# Shaping a minibinder against a helical face of a DUF1311 protein

The surface this binder covers is built from helices, with aromatic and aliphatic side chains lying among polar and charged ones. It belongs to a DUF1311 domain-containing protein from an unclassified Novosphingobium, and the sequence used may be just one domain. The binder is a helical minibinder of 94 residues.

Target sequence: MAASAQFYLDQAAICEKAASVALLDNQRETLMRSHAAWMALANRELKIQAERIKRDHERIQAQQKEPTHV

Starting binder: SREEKFKKYATTAYIFVNALAAIALAEGDPELEKKVVELRKEFDLSKIREKFLEAAKKGMSVEEAFESFKKDVKKILEKLGNEKFLEIFEEIFS

Backbone model:
């Protein structure tokens, strides 16, 4: 898992926990918005990394049609 | 305790700044992202906690301390000069 994705997931978890423990006043809506934003950032980063891994495997396979032997 | 109450409000204030940062980052605008970096340098948890504990020593209420904090955040955002950032601030801190 990418280090930036893990950081975003950690921030989302903090927001979720803070919202669940009856945090101050009418601040729950802000925590839920923040949680959604952190999750969106994490999911985008995970998707980008997964696509890069797939493209790297496809590129290596296509470029290595036949092993070169000397 | 009174000190613990102020520490909780400082943690909430930090979470609000991080909410502001996350929503701003989700815009995907490189210029705004640079300003988010500047904002986070000014408002790390340690600095926020110091501000709230100083307010406690001055006899301020937690509500007064939080309002002062909101004004400090707005000042920084005005110096950074991004209209979208200020819009997000107003939605979060209203």
């Amino acid at each position: 898992m990418a280090a930036s994705a893990q950081f975003y997931l950690d921030q989302a978890a903090i927001c979720e926990k803070a919202a669940s423990v009856a945090l101050l006043d009418n601040q729950r809506e802000t925590l839920m918005r923040s949680h959604a934003a952190w999750m969106a950032l994490a999911n985008r980063e995970l998707k980008i990394q997964a696509e890069r891994i797939k493209r790297d495997h496809e590129r290596i396979q296509a470029q290595q049609k036949e092993p070169t032997h000397v | 305790s009174r000190e613990e109450k102020f520490k909780k409000y400082a943690t909430t204030a930090y979470i609000f700044v991080n909410a502001l940062a996350a929503i701003a980052l989700a815009e995907g605008d490189p210029e705004l992202e640079k300003k988010v970096v500047e904002l986070r340098k000014e408002f790390d948890l340690s600095k926020i906690r110091e501000k709230f504990l100083e307010a406690a020593k001055k006899g301020m209420s937690v509500e007064e301390a939080f309002e002062s904090f909101k004004k400090d955040v707005k000042k920084i955002l005005e110096k950074l000069g991004n209209e979208k950032f200020l819009e997000i601030f107003e939605e979060i801190f209203s």

Nothing here is measured: all structures and effects on binding are computed predictions. A script chooses the replacements, always in the binder, and each variant is built on the running best and compared with it.

## Variant 1: I15→V, L25→Q, E91→Q

Two replacements fall in binder helix 1 and one in helix 5. The starting design has no reliable placement on the target, so the old residues have no assignable contacts. Predicted binding is weaker. The variant is not reliably placed either, leaving no structural explanation.

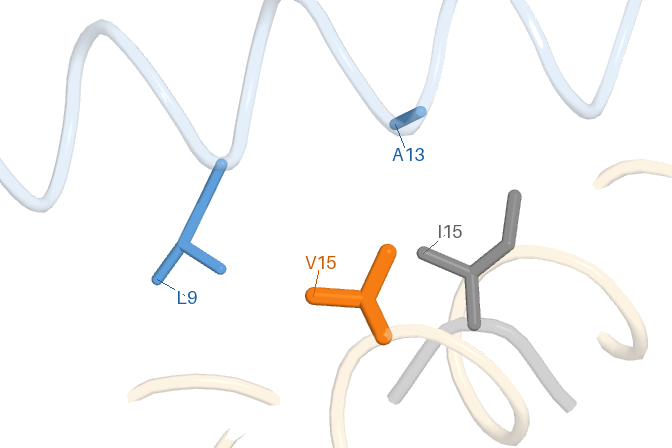
I15→V near target L9 and A13, with the old binder overlaid on the new pose, the old side chain gray, the new one orange and target residues blue. These views use one predicted model apiece and draw its polar contacts as dashes; the description keeps to bonds found in a majority of the models.

## Variant 2: Y9→E, F16→M, A22→V

Binder helix 1 gives up two aromatic rings and gains a branched side chain at position 22, all at sites with unknown partners. The combination is predicted to be damaging. Docking remains uncertain, and the starting design stays.

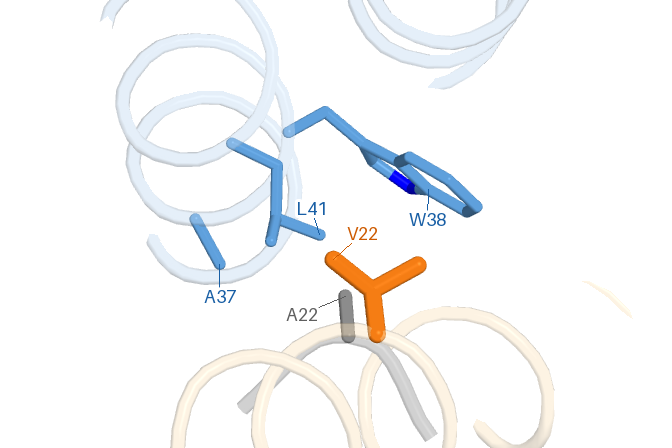
A22→V with target A37, W38 and L41.

## Variant 3: I23→E, R40→K, E91→Q

Binder helix 1 gains an acid, helix 2 swaps one base for another, and helix 5 loses a charge, again with no known contacts beforehand. Predicted binding comes out weaker. Without a trustworthy complex, the cause stays open.

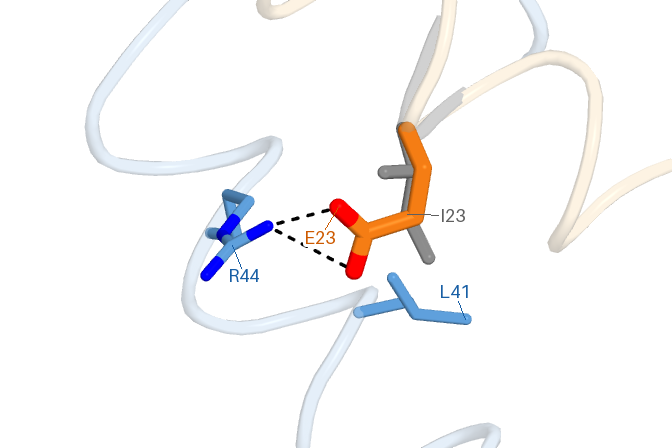
I23→E near target L41 and R44, with the old binder overlaid on the new pose.

## Variant 4: F6→L, N18→V, A22→G

Within helix 1 of the still unplaced binder, a ring becomes aliphatic, an amide becomes hydrophobic and a methyl group disappears. Predicted binding is far stronger, and this becomes the running best.

A defined complex now emerges. Binder V18 rests against target Q11, I14 and W38, with backbone hydrogen bonds to target S34 and W38. Binder G22 skims target S34, A37 and W38, while binder L6 makes no consistent contact. Valine probably suits this partly greasy patch better than asparagine, and glycine may let the helices approach closely, but their contributions cannot be separated.

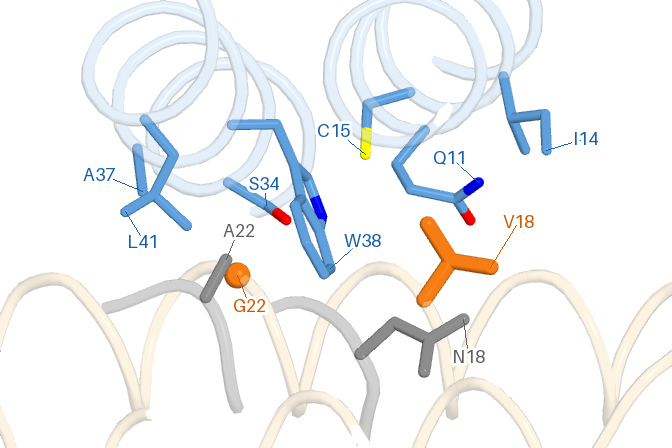
N18→V and A22→G among target Q11, I14, S34, A37 and W38.

## Variant 5: I23→V, V37→I, K41→P

Binder I23 lies against target T30, R33 and S34. In binder helix 2, V37 grazes target F7 and Y8, and K41 leans on target F7. These replacements are predicted to be damaging.

The shorter binder V23 no longer reaches target T30, and binder P41 leaves the interface. Binder E27 loses its salt bridge to target R33, and binder R40 lets go of target Q11 and W38. Reduced packing could be responsible, as could proline distorting helix 2.

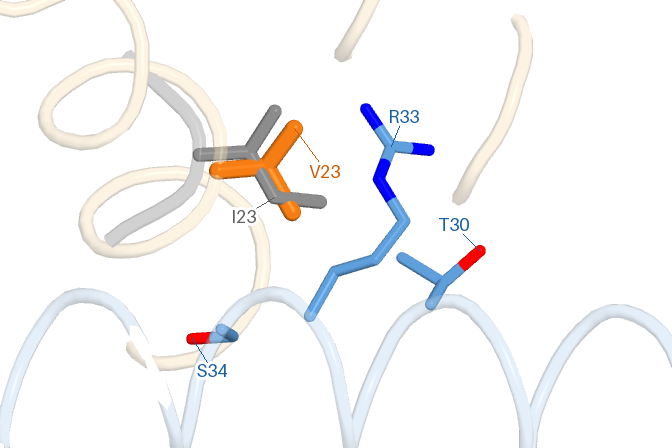
I23→V beside target T30, R33 and S34.

## Variant 6: A21→V, L25→A, E33→A

Binder A21 and L25 both touch target W38, with the leucine also reaching target L41, and binder E33 forms a salt bridge with target R44. Predicted binding is much weaker, and the complex loses its definition. Crowding the tryptophan, stripping its leucine cover and removing the charge pair are all plausible causes.

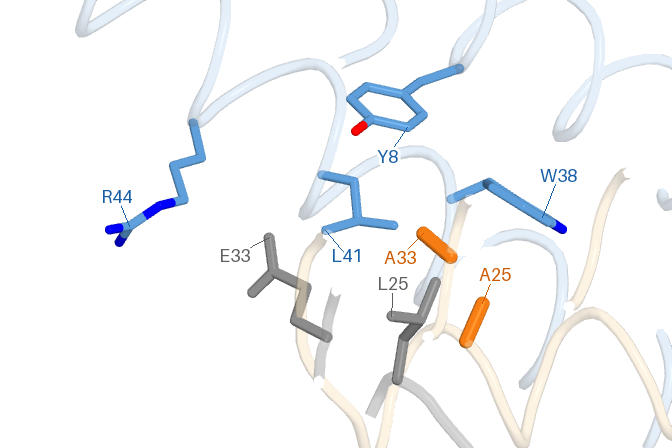
L25→A and E33→A with target Y8, W38, L41 and R44.

## Variant 7: Y14→V

Binder Y14, in helix 1, sits against target I14. Valine here is predicted to be damaging. It makes no lasting contact, probably because it is too short. Binder helix 2 picks up packing on target Q11 and L41, but binder E27 and E91 lose their salt bridges to target R33, suggesting a wider shift.

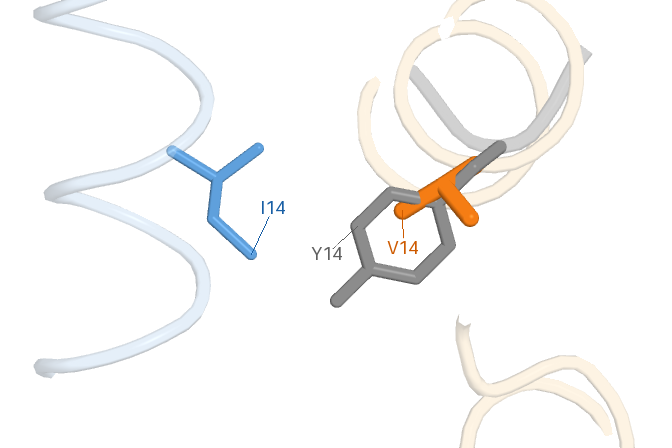
Y14→V next to target I14.

## Variant 8: V18→L, V62→P, E91→D

Binder V18 nestles among target Q11, I14 and W38, binder V62 lies off the interface in helix 4, and binder E91 pairs with target R33. The set is predicted to be severely damaging, with no dependable docking left. Leucine may overfill the valine's site, or proline may break helix 4; the aspartate's part is unknown.

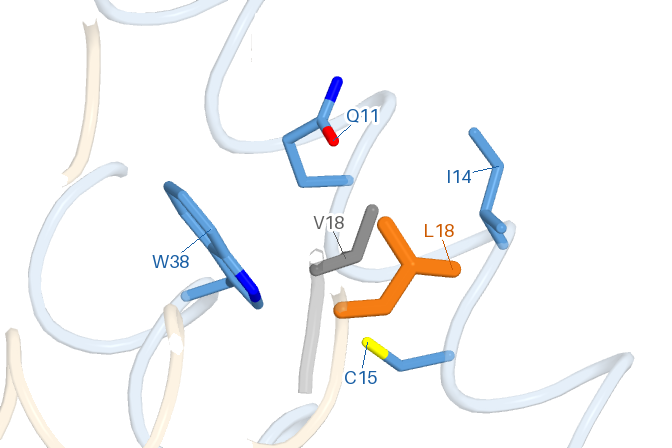
V18→L with target Q11, I14, C15 and W38.

## Variant 9: A19→R, A26→V, V37→A

Binder A19 has a backbone hydrogen bond with target S34, binder A26 touches target A37, and binder V37 brushes target F7 and Y8. Predicted binding is far weaker, and the placement becomes unreliable. A long arginine where the backbone approaches the target is a likely culprit, though it is not tested alone.

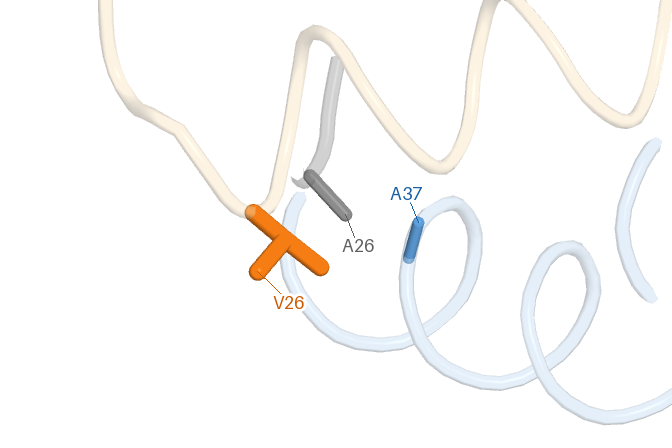
A26→V near target A37, with the variant overlaid on the earlier design's pose.

## Variant 10: I92→Y

Binder I92, in helix 5, only just reaches target T30. Tyrosine is predicted to be advantageous and is carried into the running best.

Binder Y92 lies against target Q27 and T30 and makes a backbone hydrogen bond with that glutamine. A broad ring with a polar tip plausibly suits this polar patch. The gain comes despite costs elsewhere: binder Y14 loosens from target I14, binder V18 loses its bond to target S34, and target R33 loses its salt bridge with binder E27 while facing the like charge of binder K84.

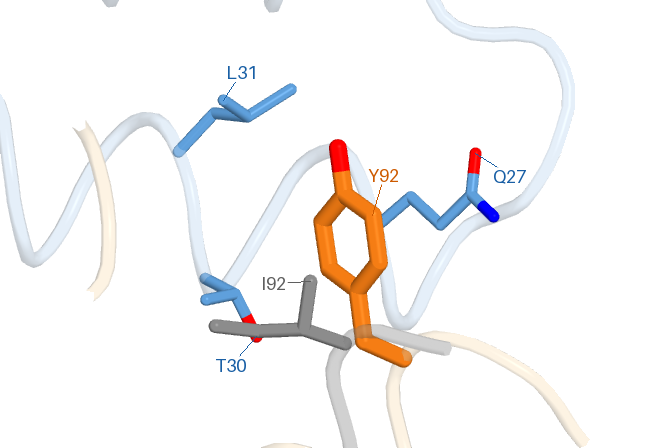
I92→Y with target Q27, T30 and L31, the old binder overlaid on the new pose.

## Variant 11: Y14→F, Y92→F, S94→A

Each replacement removes a hydroxyl. Binder Y14 now grazes target Q11 and I14, binder Y92 covers target Q27 and T30, and the binder's terminal S94 brushes target N26. Weaker binding is predicted.

Binder F92 keeps the tyrosine's contacts and binder F14 settles on target I14, while binder A94 disengages and binder V18 stops packing against target W38. New polar links also appear, so the contacts do not clearly explain the loss.

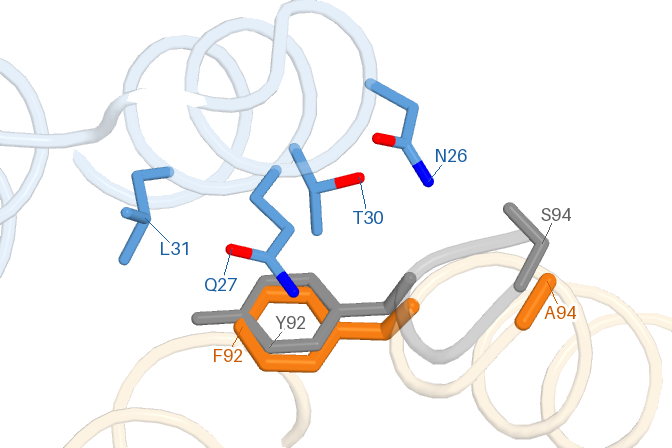
Y92→F and S94→A with target N26, Q27, T30 and L31.

## Variant 12: I23→L

Binder I23 rests on target R33 and S34. Its isomer leucine is predicted to be tolerated, with essentially no change, and is not kept. Leucine holds the same partners, although binder A26 slips off target A37. The position of the branch seems to matter little here.

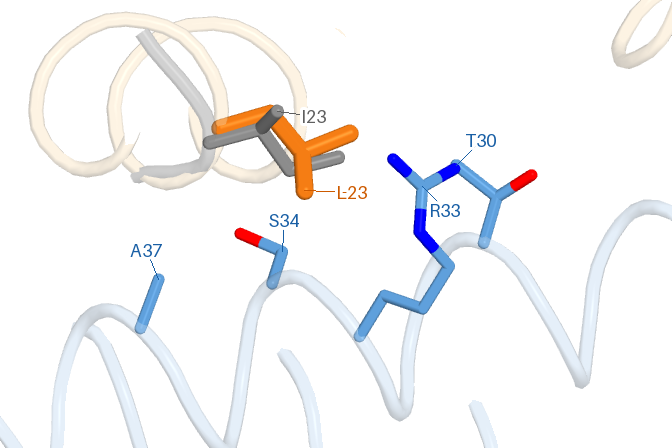
I23→L beside target T30, R33, S34 and A37.

## Variant 13: G22→A, I23→R, L25→I

Binder G22 skims target S34, A37 and W38, binder I23 meets target R33 and S34, and binder L25 covers target W38. The prediction is of much weaker binding, with no settled arrangement. The restored methyl may hold the helices apart, arginine may repel target R33, and isoleucine may fit the tryptophan poorly.

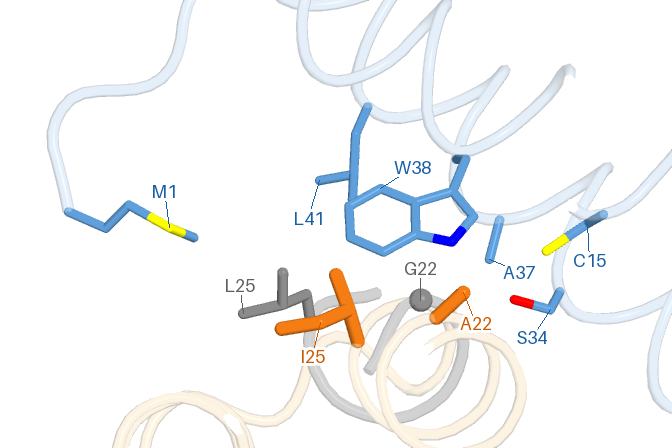
G22→A and L25→I near target S34, A37, W38 and L41, with the variant overlaid on the earlier design's pose.

## Variant 14: A26→V

Binder A26, late in helix 1, touches target A37. Predicted binding is about unchanged, so alanine stays. Valine additionally reaches target L41, and binder E27 regains its salt bridge to target R33, without evident benefit. This tolerance suggests that valine alone does not account for variant 9.

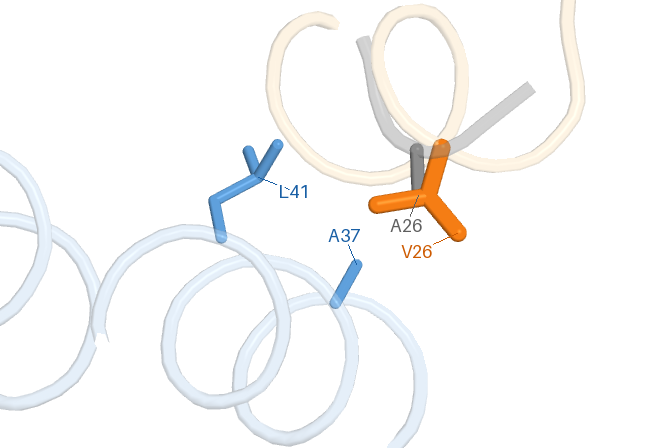
A26→V with target A37 and L41.

## Variant 15: K84→Q, E91→S, Y92→L

Along binder helix 5, K84 sits near the like-charged target R33, E91 grazes target N26, and Y92 covers target Q27 and T30. Together the replacements are predicted to be damaging.

The like-charge pairing disappears, and binder S91 hydrogen-bonds to target N26 and T30. Binder L92 keeps the backbone bond but trades packing on target Q27 for target L31. Losing the ring may outweigh the apparent gains.

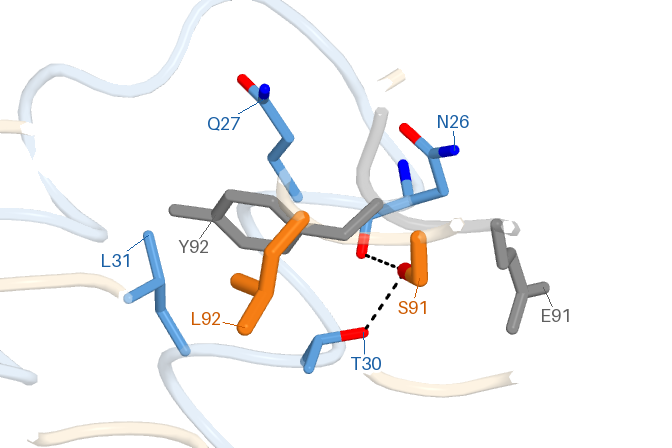
Y92→L and E91→S with target N26, Q27, T30 and L31.

## Variant 16: A19→G, L25→Q, A26→N

Binder A19 bonds through the backbone to target S34, while binder L25 and A26 touch target W38 and A37 respectively. Predicted binding is weaker.

Glycine keeps the backbone bond. Binder Q25 and N26 both reach target L41 and hydrogen-bond to target Y8 and R44 respectively. However, target W38 loses packing from binder positions 18 and 25, and the polar bonds probably fail to repay that loss. Glycine may also loosen the helix.

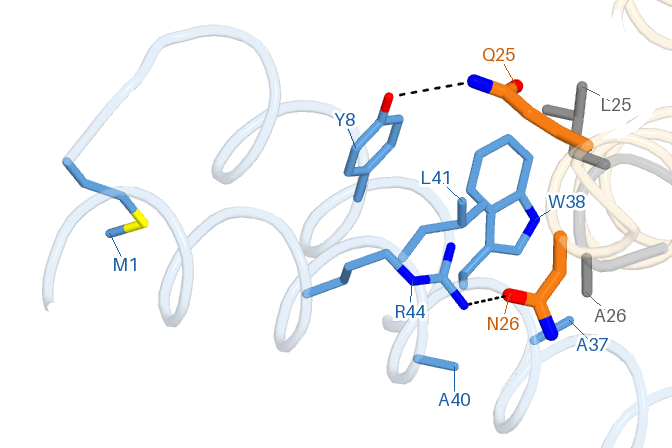
A26→N and L25→Q with target Y8, A37, W38, L41 and R44.

## Variant 17: I23→L, A56→M, E91→D

Binder I23 lies on target R33 and S34, binder A56 in helix 3 has no regular target partner, and binder E91 brushes target N26. The trio is predicted to be advantageous, and all three join the running best.

Binder L23 keeps the same partners, binder M56 stays off the interface, and binder D91 gains a backbone hydrogen bond with target N26. Binder A26 leaves target A37. Since leucine alone is neutral, the benefit probably involves the aspartate, the methionine or the combination.

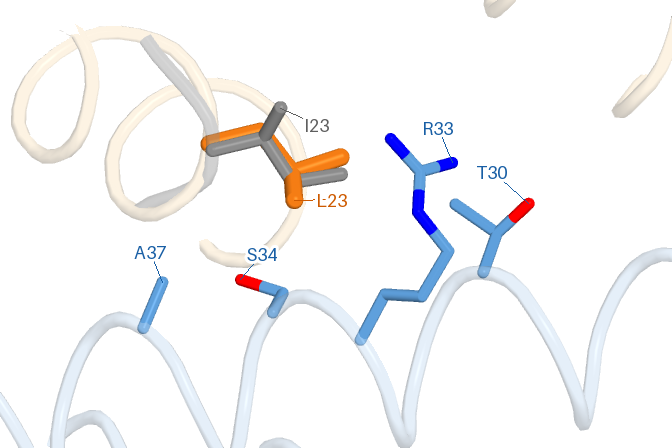
I23→L against target T30, R33, S34 and A37.

## Variant 18: I15→T, G22→N, L25→W

Binder I15 touches target A18, binder G22 lies just over target S34, A37 and W38, and binder L25 spans target W38 and L41. These changes are predicted to be highly damaging, leaving no credible docking. Extra bulk at binder positions 22 and 25 may prevent close approach, while threonine makes a hydrophobic contact more polar.

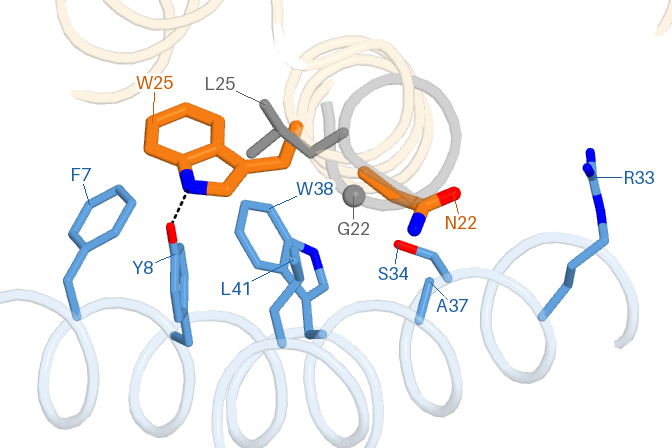
L25→W and G22→N with target S34, A37, W38 and L41.

## Variant 19: Y92→V

Binder Y92 lies across target Q27 and T30, with a backbone bond to the glutamine. With valine, predicted binding is far weaker. Valine retains only target T30, and neighbouring binder D91 loses its bond to target N26. Added packing from binder helices 1 and 2 does not compensate, suggesting that tyrosine anchors this end of the interface.

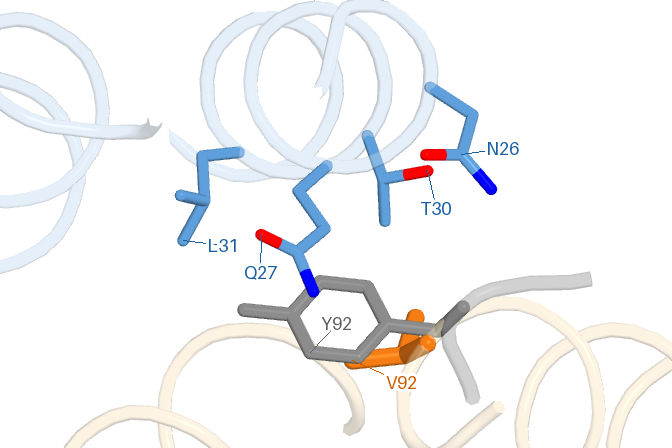
Y92→V with target N26, Q27, T30 and L31.

## The resulting design and what this target wants

The overall best is variant 17, carrying F6→L, N18→V, A22→G, I23→L, A56→M, E91→D and I92→Y. Its interface is confidently modelled, and its predicted binding is far stronger than the start's.

Final binder: SREEKLKKYATTAYIFVVALAGLALAEGDPELEKKVVELRKEFDLSKIREKFLEAMKKGMSVEEAFESFKKDVKKILEKLGNEKFLEIFEDYFS

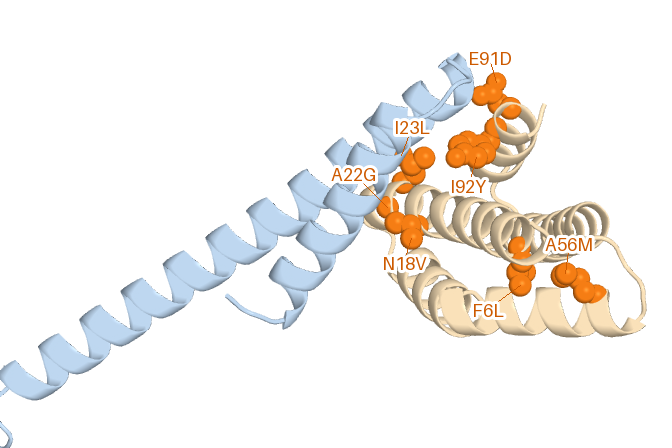
The whole final complex, with the target pale blue, the binder pale orange and side chains that differ from the start as orange spheres.

The predictions favor a compact hydrophobic face on binder helix 1 around target W38: valine at binder position 18, alanines at 19 and 21, glycine at 22 and leucine at 25. These preferences are inferred from grouped replacements. Binder position 23 accepts isoleucine or leucine against target R33 and S34, position 26 accepts alanine or valine, and position 14 prefers tyrosine to valine. Binder I15 and R40 extend the interface to target A18 and F7.

The clearest single preference is for tyrosine at binder position 92, over target Q27 and T30, where it beats both isoleucine and valine. Aspartate beside it may help engage target N26.

The predictions disfavor variants that crowd binder positions 18, 19, 21 or 22, uncover target W38, put proline in a helix or shrink binder Y92. Extra hydrogen bonds and salt bridges do not reliably improve predicted binding; close fit at both ends of the interface appears to matter more.